Shaping a minibinder for a DUF3558 domain

How can a small helical protein grip a surface that mixes oily side chains, exposed backbone and charges? This site, on a DUF3558 domain-containing protein from Pseudomonadaceae, offers all three. Covering its leucines and prolines can pay, but polar groups that lose their water need new partners.

Target sequence: MRFLVALPLLLGAALAHADNGEPVDCASLQAQLPLPLLQQTSGLPLAYARQIAGGCAFTDRDTGQPANYLLGLSAGYENGGRALAKLRRQVQSLSEQLECKAIDGLGEGASACSKPLLGTQVFFIKRDRIHTVTASSPLEYEKPELAAKLRQAAQATAQAWAQRL

Starting binder, 85 residues: MSYKVELLFEASEVAQEIISSITFGRMKNPDAAISLLKDPIEEVFENFPKDKGVSEDEYDELKDIADLIIEQAFEMVKALFKVKD

The two are predicted to dock like this:
């Protein structure tokens, strides 16, 4: 039973090609991170769901499972900018505003931010892009213990992604 | 899947799409970003059939949680726009 299909943003389609600062498209991301690797590193029973702005979304909805988990991977710059110092300040600003925890091994300023229903978002800088991995579940509303599972899924996926960049 | 879980899942998907758009640099005005987050999430709740076994108290609680999603995403928007070129 469906109430809404929320496809409000198809905004990446006009972006042709850029050497730095352009969003990563979902086909390129899936070539770097094949679905079996994402399933293994995240520990979630995922399938590809759709293109999102600058990346891919994955859910368990299409695996014959109830829709319980969302994994989102995206990369890009806030303005399409390329200055590394600005990227570091943007990640630091996110960390300070959201009271996030630093992550070792993902580069300077990398952090994990956990919020109800937004799950855990991991930010890191590599190859002159800000990368975001999000793991969330609406079940966290009733099962707050899932927060640790979501945090682990987002962090492990980010580490696997960073190793392949 | 309960209608409560489905409602929150749809709201979470909308929030993730807009957070990706903000990170991607599609948002140029932080005040406009709050409207882009709020309106689609409110539409999810407005179109939810209340006679599907969700009490009015449960509906109000879920709406409060959706407002929390909007506020958290807006904190992220403000952090991104705080940094100057």
């Amino acid at each position: 039973m469906r109430f809404l299909v929320a496809l409000p943003l198809l905004l990446g389609a006009a972006l042709a090609h850029a050497d730095n600062g352009e969003p990563v498209d979902c086909a390129s991301l899936q070539a770097q991170l094949p679905l079996p690797l994402l399933q293994q590193t995240s520990g979630l029973p995922l399938a590809y769901a759709r293109q999102i702005a600058g990346g891919c979304a994955f859910t368990d909805r299409d695996t014959g499972q109830p829709a319980n988990y969302l994994l989102g991977l995206s990369a890009g710059y806030e303005n399409g900018g390329r200055a590394l110092a600005k990227l570091r300040r943007q990640v630091q600003s996110l960390s300070e505003q959201l009271e996030c925890k630093a992550i070792d091994g993902l580069g300077e300023g990398a952090s994990a931010c956990s919020k109800p229903l937004l799950g855990t978002q991991v930010f890191f800088i590599k190859r002159d892009r800000i990368h975001t991995v999000t793991a969330s579940s609406p079940l966290e509303y009733e099962k707050p213990e899932l927060a640790a599972k979501l945090r682990q899924a987002a962090q492990a996926t980010a580490q696997a992604w960073a190793q392949r960049l | 899947m309960s209608y409560k879980v489905e409602l929150l899942f749809e709201a979470s998907e909308v929030a993730q799409e807009i957070i990706s758009s903000i990170t991607f640099g599609r948002m140029k005005n932080p005040d406009a970003a709050i409207s882009l987050l709020k309106d689609p999430i409110e539409e999810v709740f407005e179109n939810f059939p209340k006679d599907k076994g969700v009490s009015e108290d449960e509906y109000d609680e879920l709406k409060d949680i959706a407002d929390l999603i909007i506020e958290q995403a807006f904190e992220m928007v403000k952090a991104l726009f705080k940094v100057k070129d």

Every structure and change in binding here comes from computer prediction, with nothing measured at the bench. Each trial makes one or more swaps in the best binder so far, called the parent, and is compared with it.

1. Problem: Phe24Ser shrinks a helix 1 residue lying against target Pro23, while Val44Ile alters a helix 2 residue with no steady target contact. Claim: this variant binds better than the parent. Agree or disagree? Solution: Agree, it is predicted to bind better and becomes the parent. Ser24 only grazes the target, and Ile44 makes no lasting contact. Binder Arg26 now meets target Gly54 and Tyr77 and hydrogen-bonds to the Ala75 backbone, although binder Asp85 loses its salt bridge to target Lys86. Removing the ring may make room for Arg26, but neither swap is tested alone.

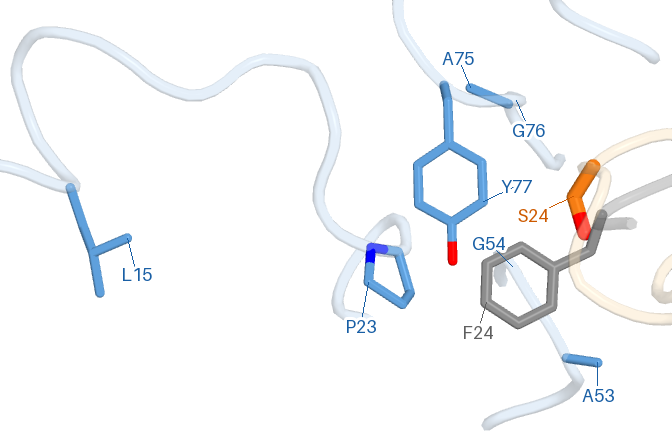
Phe24Ser near target Pro23, Ala53 and Tyr77, with the old side chain gray, the new one orange and target residues blue. Dashes in these pictures mark polar contacts in a single prediction; the text follows the consensus of the predictions, so the two can differ.

2. Problem: Binder Lys4, in helix 1, touches target Tyr141 and forms a salt bridge with Glu142. The binder's loop residue Arg26 contacts target Pro23, Gly54 and Tyr77 and bonds to the Gly21 and Ala75 backbone. How would you describe the impact of Lys4Tyr with Arg26Tyr? Solution: Strongly negative, by prediction. No reliable bound arrangement emerges, so new contacts cannot be read. Losing either positive side chain could be responsible.

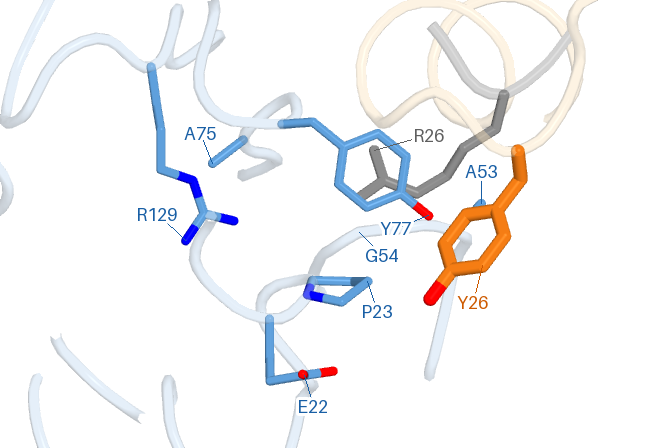
Arg26Tyr near target Pro23, Gly54, Ala75 and Tyr77.

3. Problem: Binder Val83, in helix 3, rests against target Arg89 and Gln90. Suppose Val83Asp were introduced. What would happen to binding? Solution: Little change is predicted, and the parent stays. Asp83 merely brushes Arg89, and some distant contacts with target Tyr141 fade. A nearby opposite charge does not guarantee a salt bridge.

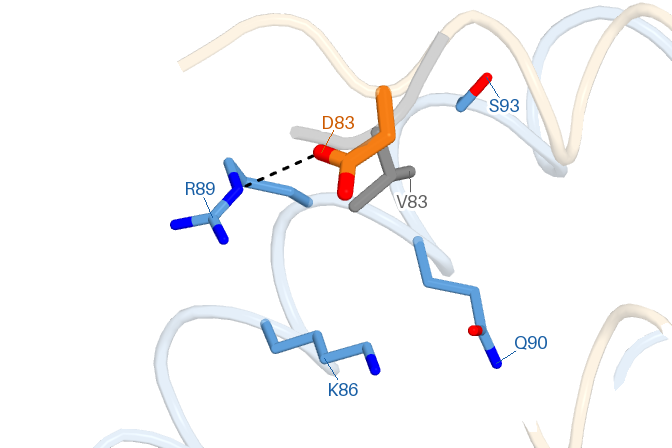
Val83Asp near target Arg89 and Gln90.

4. Problem: Binder Ser12, in helix 1, scarcely reaches target Leu117. Claim: Ser12Gln improves on the parent. Agree or disagree? Solution: Agree, predicted binding is far better, and the swap is kept. Gln12 hydrogen-bonds to the Leu117 backbone, probably because its longer side chain spans a gap that serine cannot. Elsewhere, binder Arg26 gains contact with target Ala53 and is no longer close to the like-charged Arg129, while binder Ser20 loses its bond to Ala53.

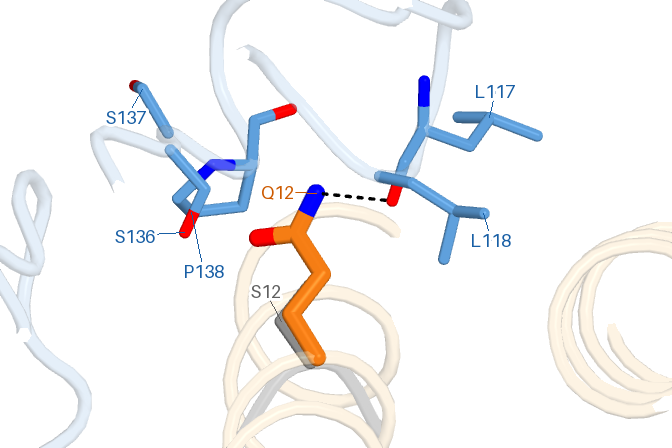
Ser12Gln near target Leu117, Ser137 and Pro138.

5. Problem: Binder Phe9, in helix 1, nestles among target Thr59, Pro66, Ala67, Leu70 and Pro138. Binder Glu61, in helix 3, just skims target Tyr141. What impact would Phe9Ile with Glu61Phe have? Solution: A severely negative one is predicted, with no trustworthy placement of the binder. Isoleucine may be unable to cover the ring's broad patch, though the added phenylalanine could also be at fault.

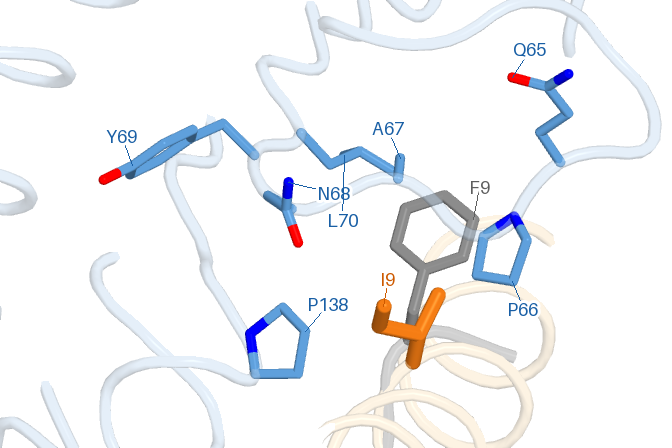
Phe9Ile near target Pro66, Ala67, Leu70 and Pro138.

6. Problem: Binder Gln72, in helix 3, lies along target Lys115, Leu117 and Leu118. Suppose Gln72Met were introduced. What would happen? Solution: Binding is expected to weaken, so the swap is dropped. Met72 keeps the same neighbors, while binder Leu68 loses touch with target Leu117. An amide may suit this spot better than an oily tip, even beside leucines.

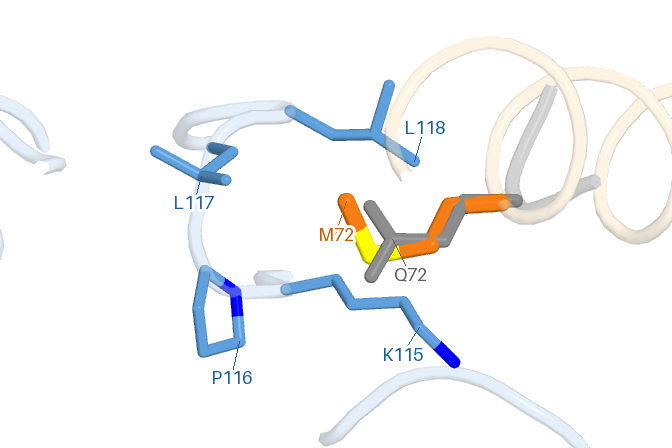
Gln72Met near target Lys115, Leu117 and Leu118.

7. Problem: Binder Ala79, in helix 3, touches target Ser93 and Leu94, and its backbone hydrogen-bonds to Ser93. Claim: Ala79Gln makes a better binder. Agree or disagree? Solution: Disagree; it is predicted to be about equal, and the parent stays. Gln79 touches the same residues and also bonds to Ser93, so the extra length seems to add little.

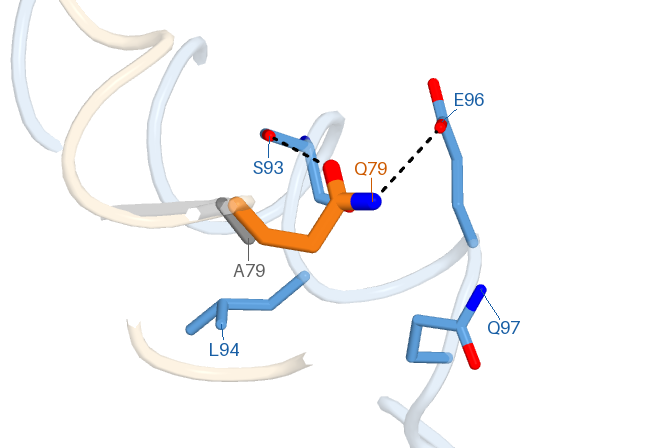
Ala79Gln near target Ser93 and Leu94.

8. Problem: Binder Val5, in helix 1, sits against target Pro138. How would you describe the impact of Val5Leu? Solution: Negligible, by prediction, so valine remains. Leu5 reaches target Leu139 as well, but that extra oily contact apparently buys little.

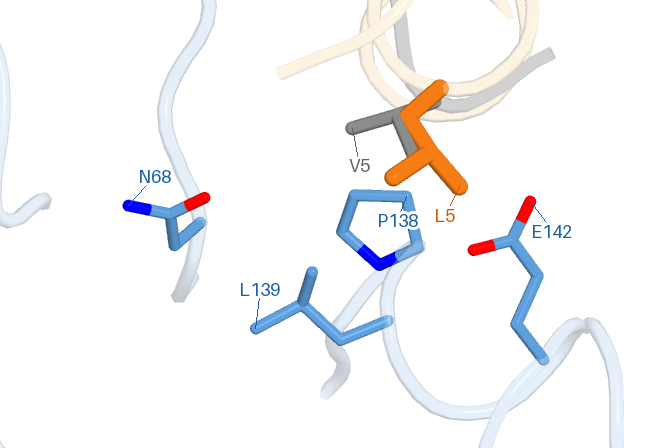
Val5Leu near target Pro138 and Leu139.

9. Problem: Binder Thr23, in helix 1, lightly touches target Ser74 and Thr132. Suppose Thr23Ser removed its methyl group. What would happen? Solution: Modelled binding weakens, and threonine stays. Ser23 grazes target Gln90 and Thr132. Binder Glu13 gains a salt bridge to target Arg61, but binder Arg26 leaves target Ala53 and nears the positive Arg129. The cost may therefore be indirect, through the neighboring loop.

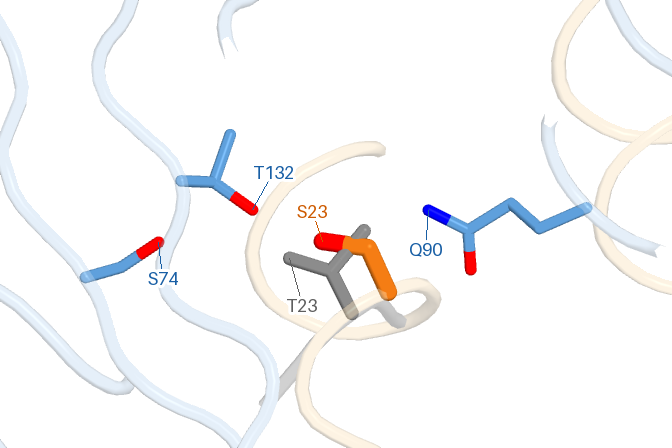
Thr23Ser near target Ser74, Gln90 and Thr132.

10. Problem: Val5Glu places a charge where the binder's valine meets target Pro138. Claim: this variant outdoes the parent. Agree or disagree? Solution: Agree, it is predicted to bind better and becomes the parent. Glu5 touches target Pro138 and Leu139, binder Met1 reaches target Asn68, and binder Gln12 adds a bond to the target's Ser137 backbone. These contacts do not fully explain the gain, since leucine also reaches Leu139 and the Ser137 bond appears in variants that do not improve.

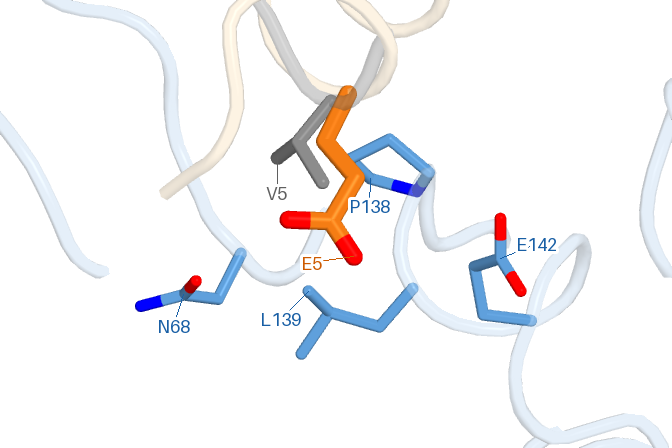
Val5Glu near target Asn68, Pro138 and Leu139.

11. Problem: Binder Glu5 lies against target Pro138 and Leu139, and binder Gln16, also in helix 1, against target Leu70 and Thr134. What is the impact of Glu5Leu with Gln16His? Solution: The predicted effect is negligible, and neither is kept. Leu5 retains the same partners, while His16 trades Leu70 for a hydrogen bond to the target's Leu118 backbone. Given the earlier results at position 5, histidine may be offsetting a loss there, but it is not tested alone.

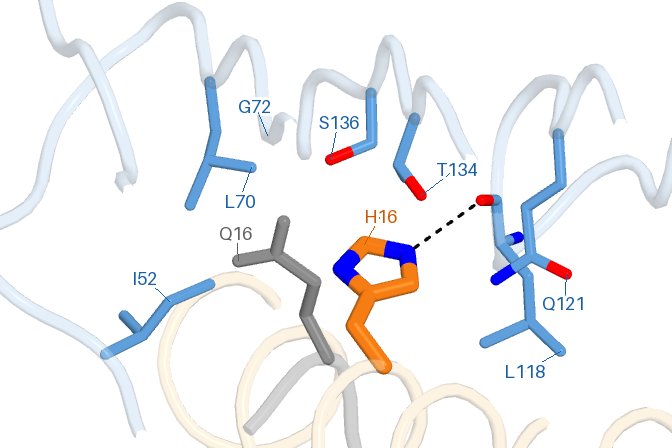
Gln16His near target Leu70, Leu118 and Thr134.

12. Problem: Suppose Gln72Asn shortened the binder side chain beside target Lys115, Leu117 and Leu118. What would happen? Solution: Predicted binding hardly changes, so glutamine stays. Asn72 gives up Leu117 but hydrogen-bonds to the target's Pro116 backbone. Together with the methionine result, this suggests that the amide matters more than its exact reach.

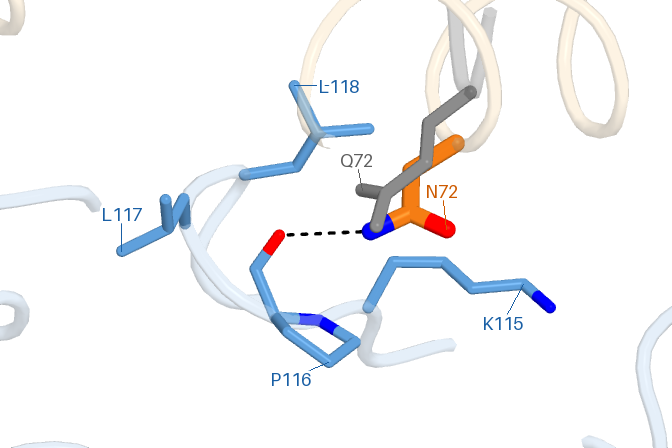
Gln72Asn near target Lys115, Pro116 and Leu118.

13. Problem: Binder Ser24 skims target Ala53, Gly54 and residues 75 to 77, while binder Gln72 flanks target Lys115, Leu117 and Leu118. Claim: Ser24Met with Gln72Tyr binds better. Agree or disagree? Solution: Disagree; predicted binding is far worse. Met24 presses against Ala53, Gly54, Gly76 and Tyr77. Tyr72 reaches target Leu98 and bonds to Gln121, which binder Met76 no longer touches. Added contact need not mean better fit: bulk at either position may be the trouble.

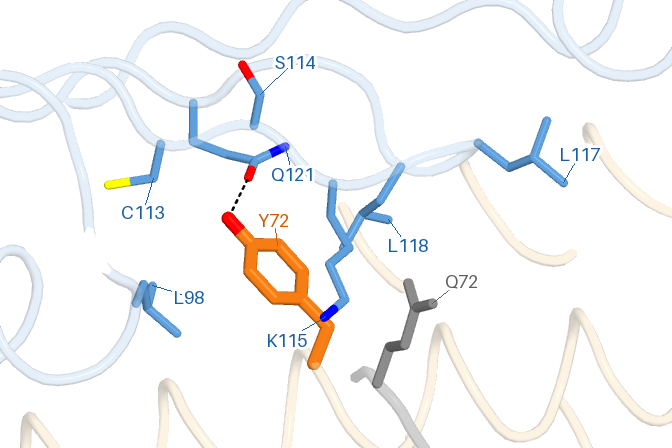
Gln72Tyr near target Leu98, Lys115, Leu118 and Gln121.

14. Problem: Binder Ile65, in helix 3, leans on target Tyr141. How would you describe the impact of Ile65Leu? Solution: Negative, by prediction, so isoleucine stays. Leu65 keeps Tyr141 and adds target Leu117, but binder Phe9 loses target Leu70. Moving the side chain's branch point may nudge helix 1 out of its preferred seat.

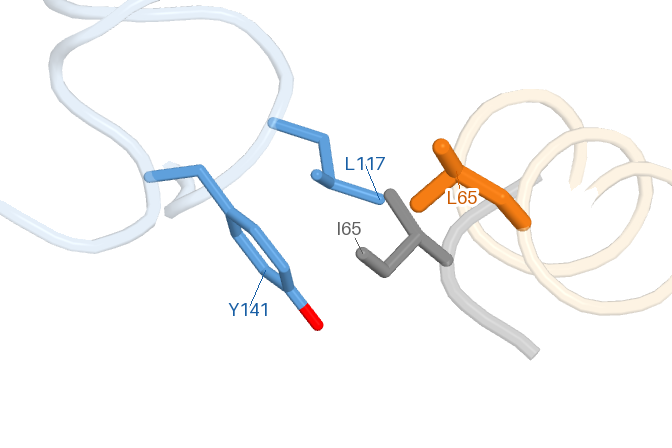
Ile65Leu near target Leu117 and Tyr141.

15. Problem: Binder Lys4 touches target Tyr141 and pairs with Glu142. Binder Met76, in helix 3, fits among target Leu94, Leu98, Leu118 and Gln121. Suppose Lys4Glu and Met76His were introduced. What would happen? Solution: Computed binding weakens greatly. Glu4 keeps Tyr141 but loses the salt bridge. His76 keeps Leu98 and hydrogen-bonds to Gln121, yet abandons the other leucines. The charge reversal and the lost oily contact are both plausible causes.

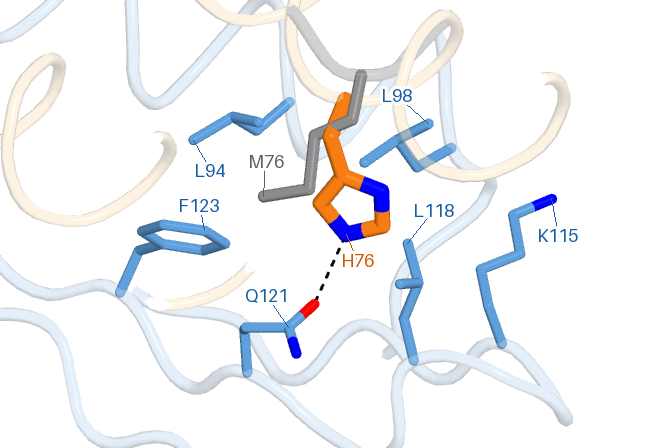
Met76His near target Leu94, Leu98, Leu118 and Gln121.

16. Problem: Lys4Tyr alone replaces the binder lysine that meets target Tyr141 and Glu142. Claim: this variant beats the parent. Agree or disagree? Solution: Disagree; it is predicted to bind far worse. Tyr4 still touches Tyr141 but cannot form the salt bridge. That pairing probably matters greatly, and its loss could be enough to explain trials 2 and 15, leaving their other swaps unresolved.

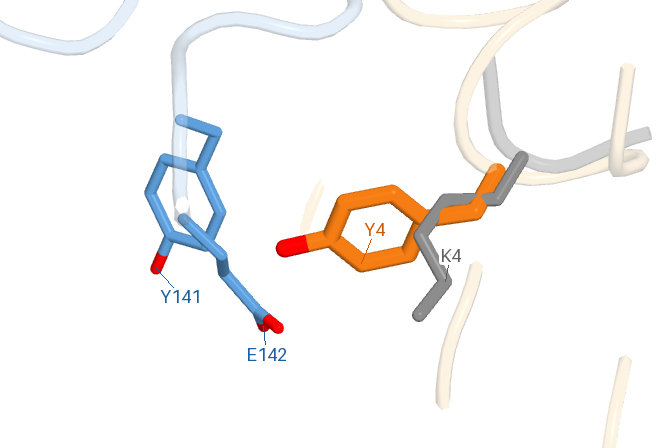
Lys4Tyr near target Tyr141 and Glu142.

The best design is the one from trial 10, carrying Val5Glu, Ser12Gln, Phe24Ser and Val44Ile. Its modelled interface is confident, and it is predicted to bind far better than the start.

Final binder: MSYKEELLFEAQEVAQEIISSITSGRMKNPDAAISLLKDPIEEIFENFPKDKGVSEDEYDELKDIADLIIEQAFEMVKALFKVKD

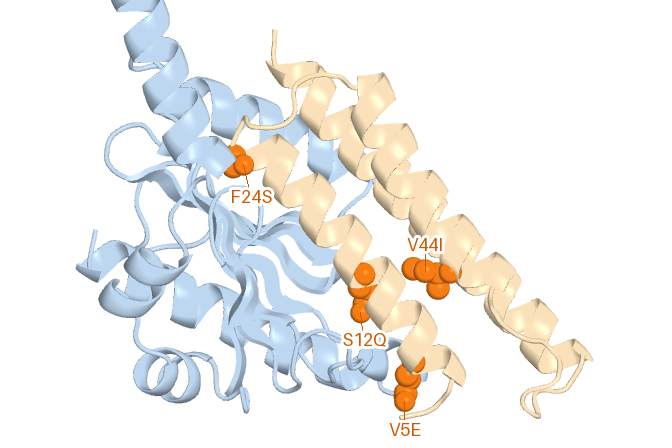
The final complex, with the target pale blue, the binder pale orange and side chains that differ from the start as orange spheres.

What does this target want? On binder helix 1, the predictions favor a positive lysine at 4 facing target Glu142 and a glutamine at 12 that reaches the backbone of target Leu117 and Ser137. They also prefer glutamate to valine at 5, and threonine to serine at 23. On helix 3, they favor isoleucine at 65 against target Tyr141 and an amide at 72 beside Lys115 and Leu118.

Less certainly, because the evidence comes from paired swaps, they favor keeping binder Phe9 on the target's proline-rich patch, Met76 among its leucines, and a small residue at 24 next to Arg26. Positions 79 and 83 tolerate the polar swaps tried. The predictions argue against losing the charge at 4, putting an oily side chain at 72, or adding bulk merely to make more contact.